# Shaping a minibinder against an addiction module antitoxin

A phenylalanine lies among isoleucines on the helices of our target, an addiction module antitoxin from Bacillota. Acidic side chains border this hydrophobic patch, and a strand runs alongside it.

The target sequence is: MFEIIATEQFEKDIKFYKRKKKFTNIDDDIDAIIEELEEGNLIGDELKGLELPSNEHSFKVRVANSNTNVGKSNGYRLIYYVVKDDLTIFLLTVYYKKEQEDITVREIVGLIEKYCMD

The starting minibinder, 84 residues long, is: MERVDYSGFSVLFLRRLFERLRRRGAPRGRDPDDYARIFFKLRFGFRLTRRDLRALRRFERLGARFDRHYSRFLFNRFMRRVSQ

Computed backbone of the complex, before any changes:
């Protein structure tokens, strides 16, 4: 059973979409993803090029946006980071694809270093 | 009376939150007793009372102040699951 931690950046992202973009359903849209992660199902596509230790992984999950009525291909992207030995998952950031096309390796590593290191 | 299945994730969430708060010296007064009571109810499927929910809101405020891993998003999710 994994512990889920949301980073400050993830909190800011949720707040931005709820307040500025009026995507009030974002909590419901993400909830099923969090349920899968809690059960240890590491859904989504593993991100390459991060040069993480073998017990650490990062993933991108495509999430539908029920506020704009778009499916997973054009919805949100949720980025998470796993430390398997600690049974811990960090929710790093979430972005809406129409607002941000992609996320860089540098940005992901920066989030890990800022929020997920001792 | 019908038992409630809160799931192990709600129990784990509350335990981890209180462990982090305890390491910061944040719990005071009756907070440990309120935690123990609520933890028992979540583990064994008893409904939370309005008194219990008020205690959880106090833990939320402690988390927001003292827990570097505090998340309003995750706490709201937890509250939805336990306030059924």
């Amino acid at each position: 059973m994994f512990e889920i931690i949301a980073t400050e950046q993830f909190e800011k992202d949720i707040k931005f979409y709820k307040r500025k973009k009026k995507f009030t359903n974002i909590d419901d849209d993400i909830d099923a993803i969090i349920e899968e992660l809690e059960e240890g199902n590491l859904i989504g596509d593993e991100l390459k090029g991060l040069e993480l230790p073998s017990n650490e992984h990062s993933f991108k999950v495509r999430v539908a946006n029920s506020n704009t009525n778009v499916g997973k291909s054009n919805g949100y992207r949720l980025i998470y980071y796993v430390v398997k030995d600690d049974l811990t998952i960090f929710l790093l950031t979430v972005y809406y694809k129409k607002e941000q096309e992609d996320i860089t390796v540098r940005e992901i590593v920066g989030l890990i270093e800022k929020y997920c290191m001792d | 009376m019908e038992r409630v299945d809160y799931s192990g994730f709600s129990v784990l969430f509350l335990r981890r939150l209180f462990e982090r708060l305890r390491r910061r010296g944040a719990p005071r007064g009756r907070d440990p007793d309120d935690y123990a009571r609520i933890f028992f109810k979540l583990r064994f499927g008893f409904r939370l009372t309005r008194r219990d929910l008020r205690a959880l809101r106090r833990f939320e405020r402690l988390g927001a102040r003292f827990d570097r891993h505090y998340s309003r998003f995750l706490f709201n999710r937890f509250m939805r699951r336990v306030s059924q």

All structures here are computed, and every verdict on binding comes from a prediction, not a measurement. Each design is made from the reference, the best design so far, and compared with it.

## The target's helices and their acidic border

The first design has arginine in place of Phe9, a residue of binder helix 1 that rests against the target's Met1, Glu38 and Glu39. Predicted affinity is essentially unchanged, and the start remains the reference. Arginine touches only Glu38, suggesting that the ring's other contacts add little.

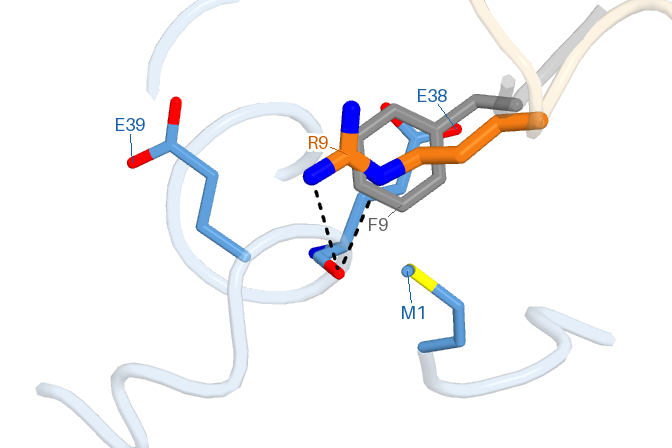
Arginine (orange) in place of Phe9 (gray), with target Met1, Glu38 and Glu39 (blue). Here and below, any dashes link polar atoms that lie close in one sampled model; only those that persist from model to model count as bonds in the text.

In binder helix 4, Arg72 makes a backbone hydrogen bond to target Glu11. With glutamate in place of Arg72, the design is a far poorer predicted binder and is set aside. No reliable bound arrangement emerges, possibly because the new carboxylate repels Glu11.

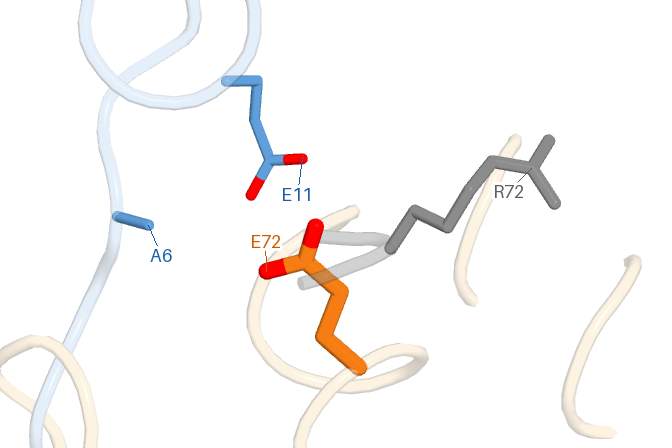
Glutamate in place of Arg72, overlaid on the reference pose, with target Ala6 and Glu11.

The binder's Phe73 lies against target Phe10, Ile14, Asp27 and Ile34 and makes a backbone hydrogen bond to Glu11. With leucine in its place, predicted affinity decreases sharply. The binder can no longer be placed with confidence, perhaps because leucine is too small to span the patch. Phenylalanine stays.

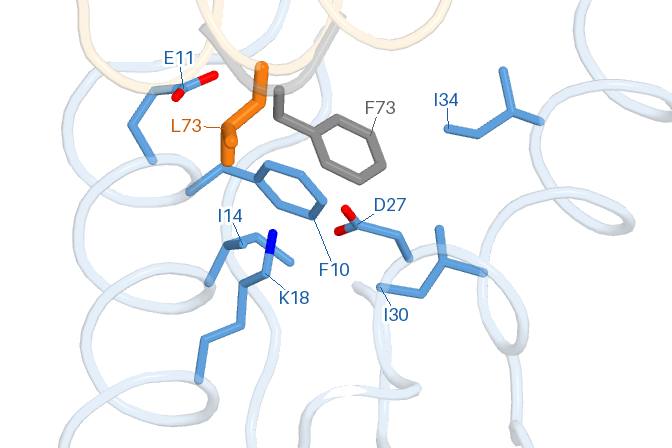
Leucine in place of Phe73, overlaid on the reference pose, with target residues including Phe10, Ile14 and Ile34.

Next comes proline in place of Arg72, the binder residue with a backbone hydrogen bond to target Glu11. Predicted affinity increases, and this design becomes the reference. Proline gives up the bond and rests against Glu11. Its rigid ring may suit the start of helix 4, though shedding arginine could matter as much.

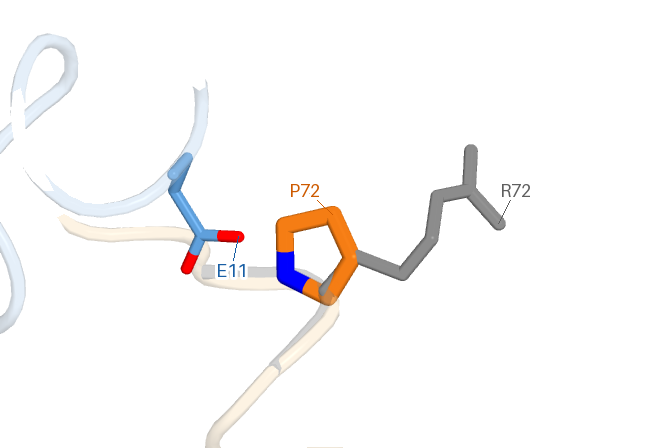
Proline in place of Arg72, with target Glu11.

Lysine in place of Pro72 exchanges that ring against target Glu11 for a flexible, positive chain. The design is expected to bind about equally well, so proline is kept. Lysine only grazes Glu11, implying that neither the ring nor its contact is essential.

Elsewhere, binder Leu12 reaches target Glu3, binder Arg68 hydrogen-bonds to the backbone of target Tyr115, and binder Arg81 loses its salt bridge to target Glu35.

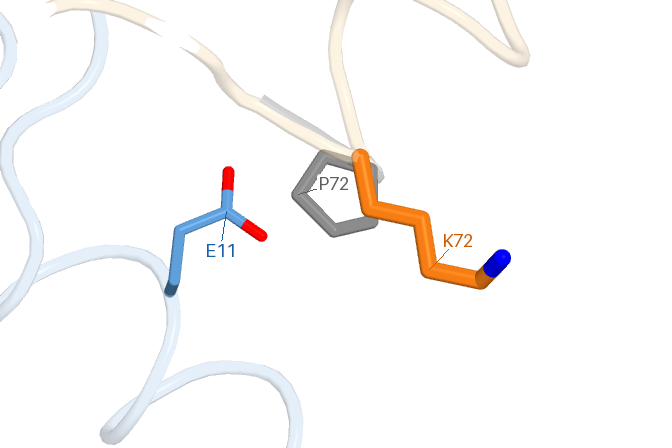
Lysine in place of Pro72, with target Glu11.

Further along binder helix 4, Arg77 forms salt bridges with target Asp31 and Glu38 and leans on Ile34. Tryptophan in place of Arg77 gives a much poorer predicted binder, which is discarded. Its pose is uncertain, and a bulky, neutral ring probably fits badly between two acids.

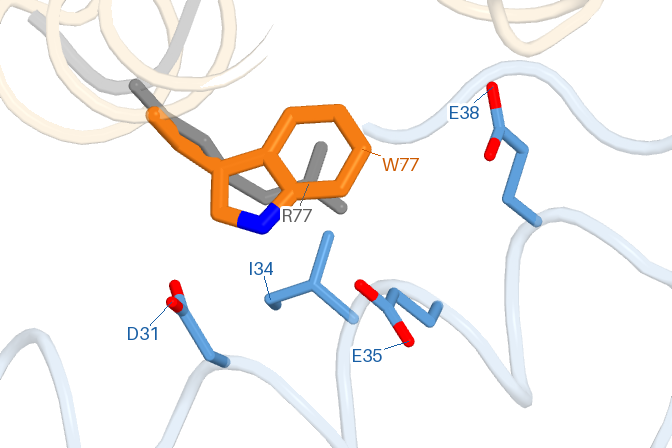
Tryptophan in place of Arg77, with target Asp31, Ile34, Glu35 and Glu38.

Another design combines tyrosine in place of the same salt-bridging Arg77 with threonine in place of Gly8, a helix 1 residue that just brushes target Met1. Predicted affinity decreases, and neither mutation is kept.

Tyrosine touches target Asp31 and Ile34 without salt bridges. Threonine settles against Met1, while binder Phe9 loses touch with target Met1 and Glu39. Lost charge pairing would fit both aromatic replacements of Arg77, but the two mutations here cannot be separated.

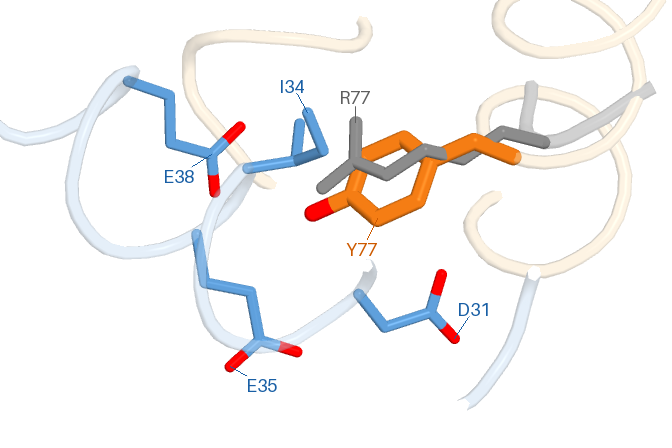
Tyrosine in place of Arg77, with target Asp31, Ile34, Glu35 and Glu38.

## The binder's loop and the adjoining helix

His69, in the loop before binder helix 4, contacts Ile5 on a target strand. With phenylalanine in place of His69, the design is a better predicted binder and becomes the reference. The new ring reaches both Ile5 and target Phe90, and probably suits these nonpolar residues better than histidine does. Binder Leu12 also gains contact with target Glu3, while binder Arg81 loses its bridge to target Glu35.

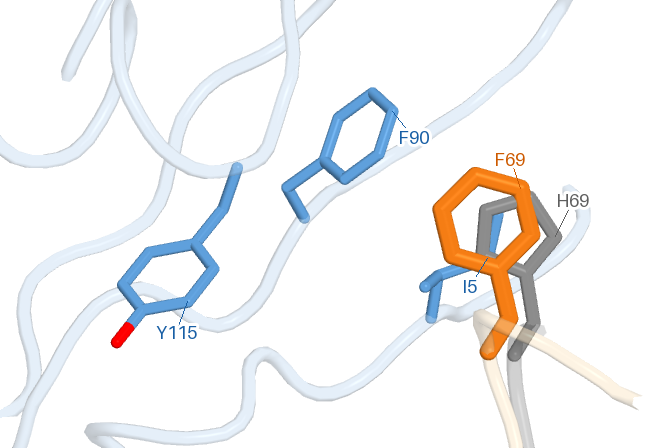
Phenylalanine in place of His69, with target Ile5, Phe90 and Tyr115.

In this reference, Arg81 of helix 4 pairs with target Glu38. A design with alanine in place of Arg81 is expected to be a weaker binder, so arginine remains. Alanine makes no lasting contact with the target, and the missing salt bridge is the likely cost.

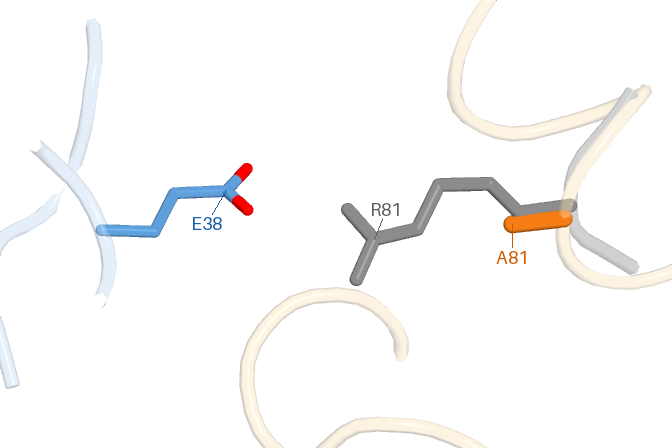
Alanine in place of Arg81, with target Glu38.

Two binder mutations now come together: aspartate in place of Phe69, which touches target Ile5 and Phe90, and tyrosine in place of Leu74, a helix 4 residue lying across target Ile4, Ile5 and Ala6. Predicted affinity decreases greatly, and both are dropped. The modelled complex is unreliable. A charge against nonpolar strands, crowding by tyrosine, or both could be responsible.

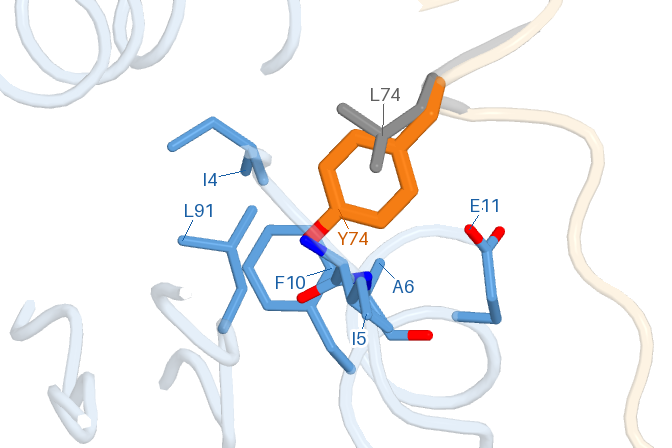
Tyrosine in place of Leu74, overlaid on the reference pose, with target residues including Ile4, Ile5 and Ala6.

Isoleucine in place of Phe69 changes only the loop residue facing target Ile5 and Phe90. This is a far poorer predicted binder, and the reference stands. With no trustworthy pose to inspect, we can only infer that shape matters: the flat rings of histidine and phenylalanine may reach a surface that branched isoleucine cannot.

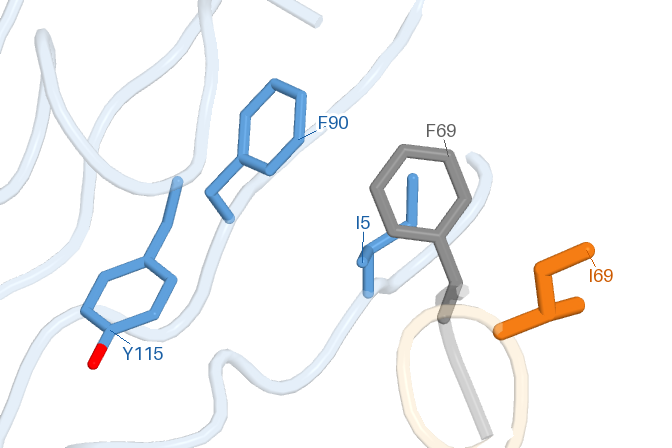
Isoleucine in place of Phe69, with target Ile5, Phe90 and Tyr115.

## Helix 1 and the target's amino terminus

Glycine in place of Phe9 removes the binder side chain that meets target Met1, Glu38 and Glu39. Predicted affinity increases, making this the new reference.

Glycine scarcely reaches Met1 and Glu38, but contacts shift along helix 4. Binder Arg80 gains a salt bridge to target Asp27, and binder Arg81 trades Glu38 for target Asp31 and Glu35. Removing bulk, which arginine at position 9 retains, may let the binder settle better against these acids.

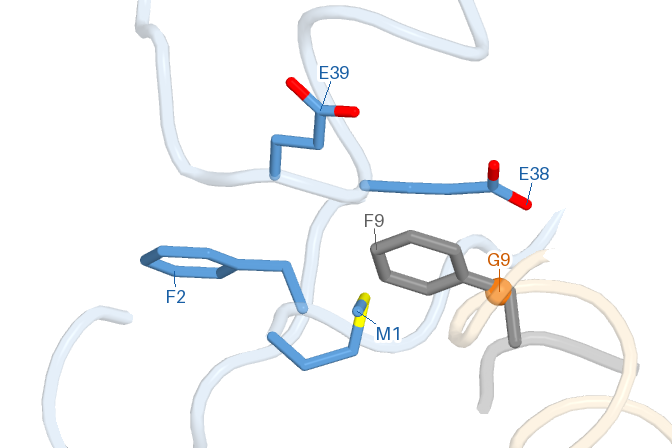
Glycine in place of Phe9, with target Met1, Phe2, Glu38 and Glu39.

Arg20 of binder helix 1 forms a salt bridge with target Glu3. With lysine in place of Arg20, the design is expected to be a much weaker binder and is not carried forward. Lysine keeps the charge but has no steady partner on the target, so arginine's longer reach and forked tip probably matter.

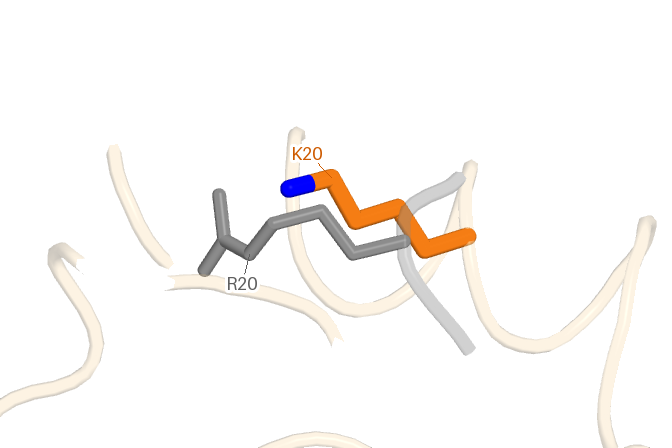
Lysine in place of Arg20, with the reference binder overlaid on the new pose.

The next design pairs arginine in place of Asp5, a binder loop residue without stable target contacts, with lysine in place of Arg16, a helix 1 residue that lies against target Glu3 and forms a salt bridge with it. The result is a better predicted binder, and both mutations enter the reference.

Arg5 makes no stable contact either, and Lys16 touches Glu3 without the bridge. These contacts do not explain the gain, and neither mutation can be credited alone.

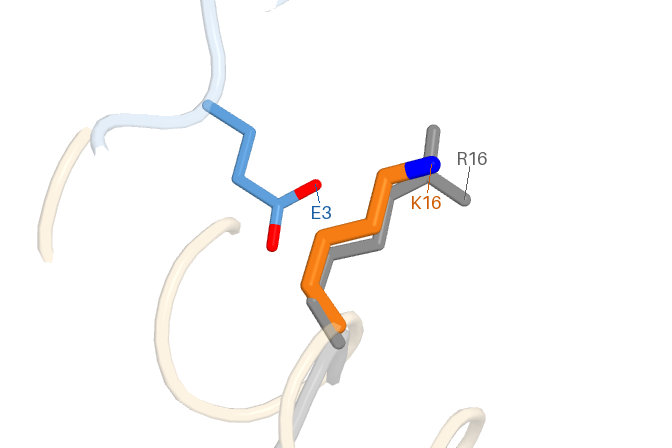
Lysine in place of Arg16, with target Glu3.

Leu12, also in binder helix 1, sits against target Met1 and Glu3. With glycine in place of Leu12, predicted affinity decreases, so leucine is retained. Glycine holds neither contact, and binder Phe69 parts from target Phe90, suggesting that leucine helps seat the wider interface.

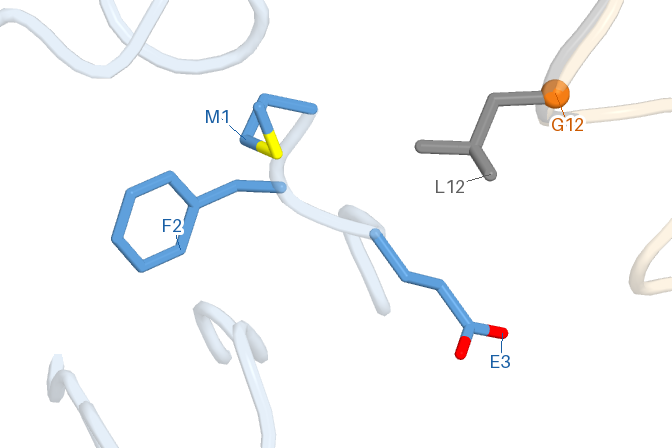
Glycine in place of Leu12, with target Met1, Phe2 and Glu3.

## The hydrophobic patch

Binder Phe73 now contacts target Ile30 as well as Phe10, Ile14, Asp27 and Ile34, and keeps its backbone bond to Glu11. Glutamate in place of Phe73 yields a far poorer predicted binder and is rejected. No dependable pose is found. Like leucine, glutamate lacks the broad ring, and burying its charge near target acids probably adds a penalty.

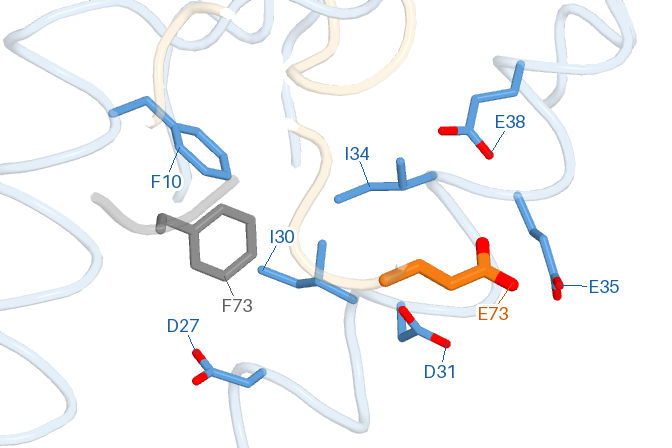
Glutamate in place of Phe73, overlaid on the reference pose, with target residues including Phe10, Asp27, Ile30 and Ile34.

## The whole interface

The best design overall carries arginine in place of Asp5, glycine in place of Phe9, lysine in place of Arg16, phenylalanine in place of His69 and proline in place of Arg72. It is a far better predicted binder than the start, and its interface is modelled with confidence.

Its sequence is: MERVRYSGGSVLFLRKLFERLRRRGAPRGRDPDDYARIFFKLRFGFRLTRRDLRALRRFERLGARFDRFYSPFLFNRFMRRVSQ

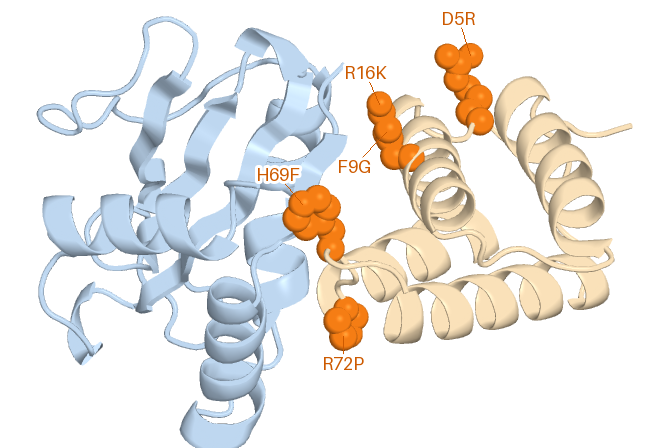
The final complex, with the target pale blue, the binder pale orange and side chains that differ from the start as orange spheres.

The predictions favor a binder with phenylalanine at position 73, against the patch around target Phe10, and at position 69, against target Ile5 and Phe90. Binder Leu12 covers the target's amino terminus and binder Leu74 the adjoining strand, although Leu74 is never varied alone.

Around this core, they favor arginine at binder position 20 for target Glu3, and at 77 and 81 for target Asp31, Glu35 and Glu38. Binder position 72 accepts proline or lysine, and position 9 does best with glycine among the residues tried.

The choices to avoid in the binder are glutamate at 72 or 73, aliphatic replacements for the two rings, aromatics at 77, and loss of the long side chains at 12 and 81. At position 20, even lysine is predicted to be a poor substitute for arginine.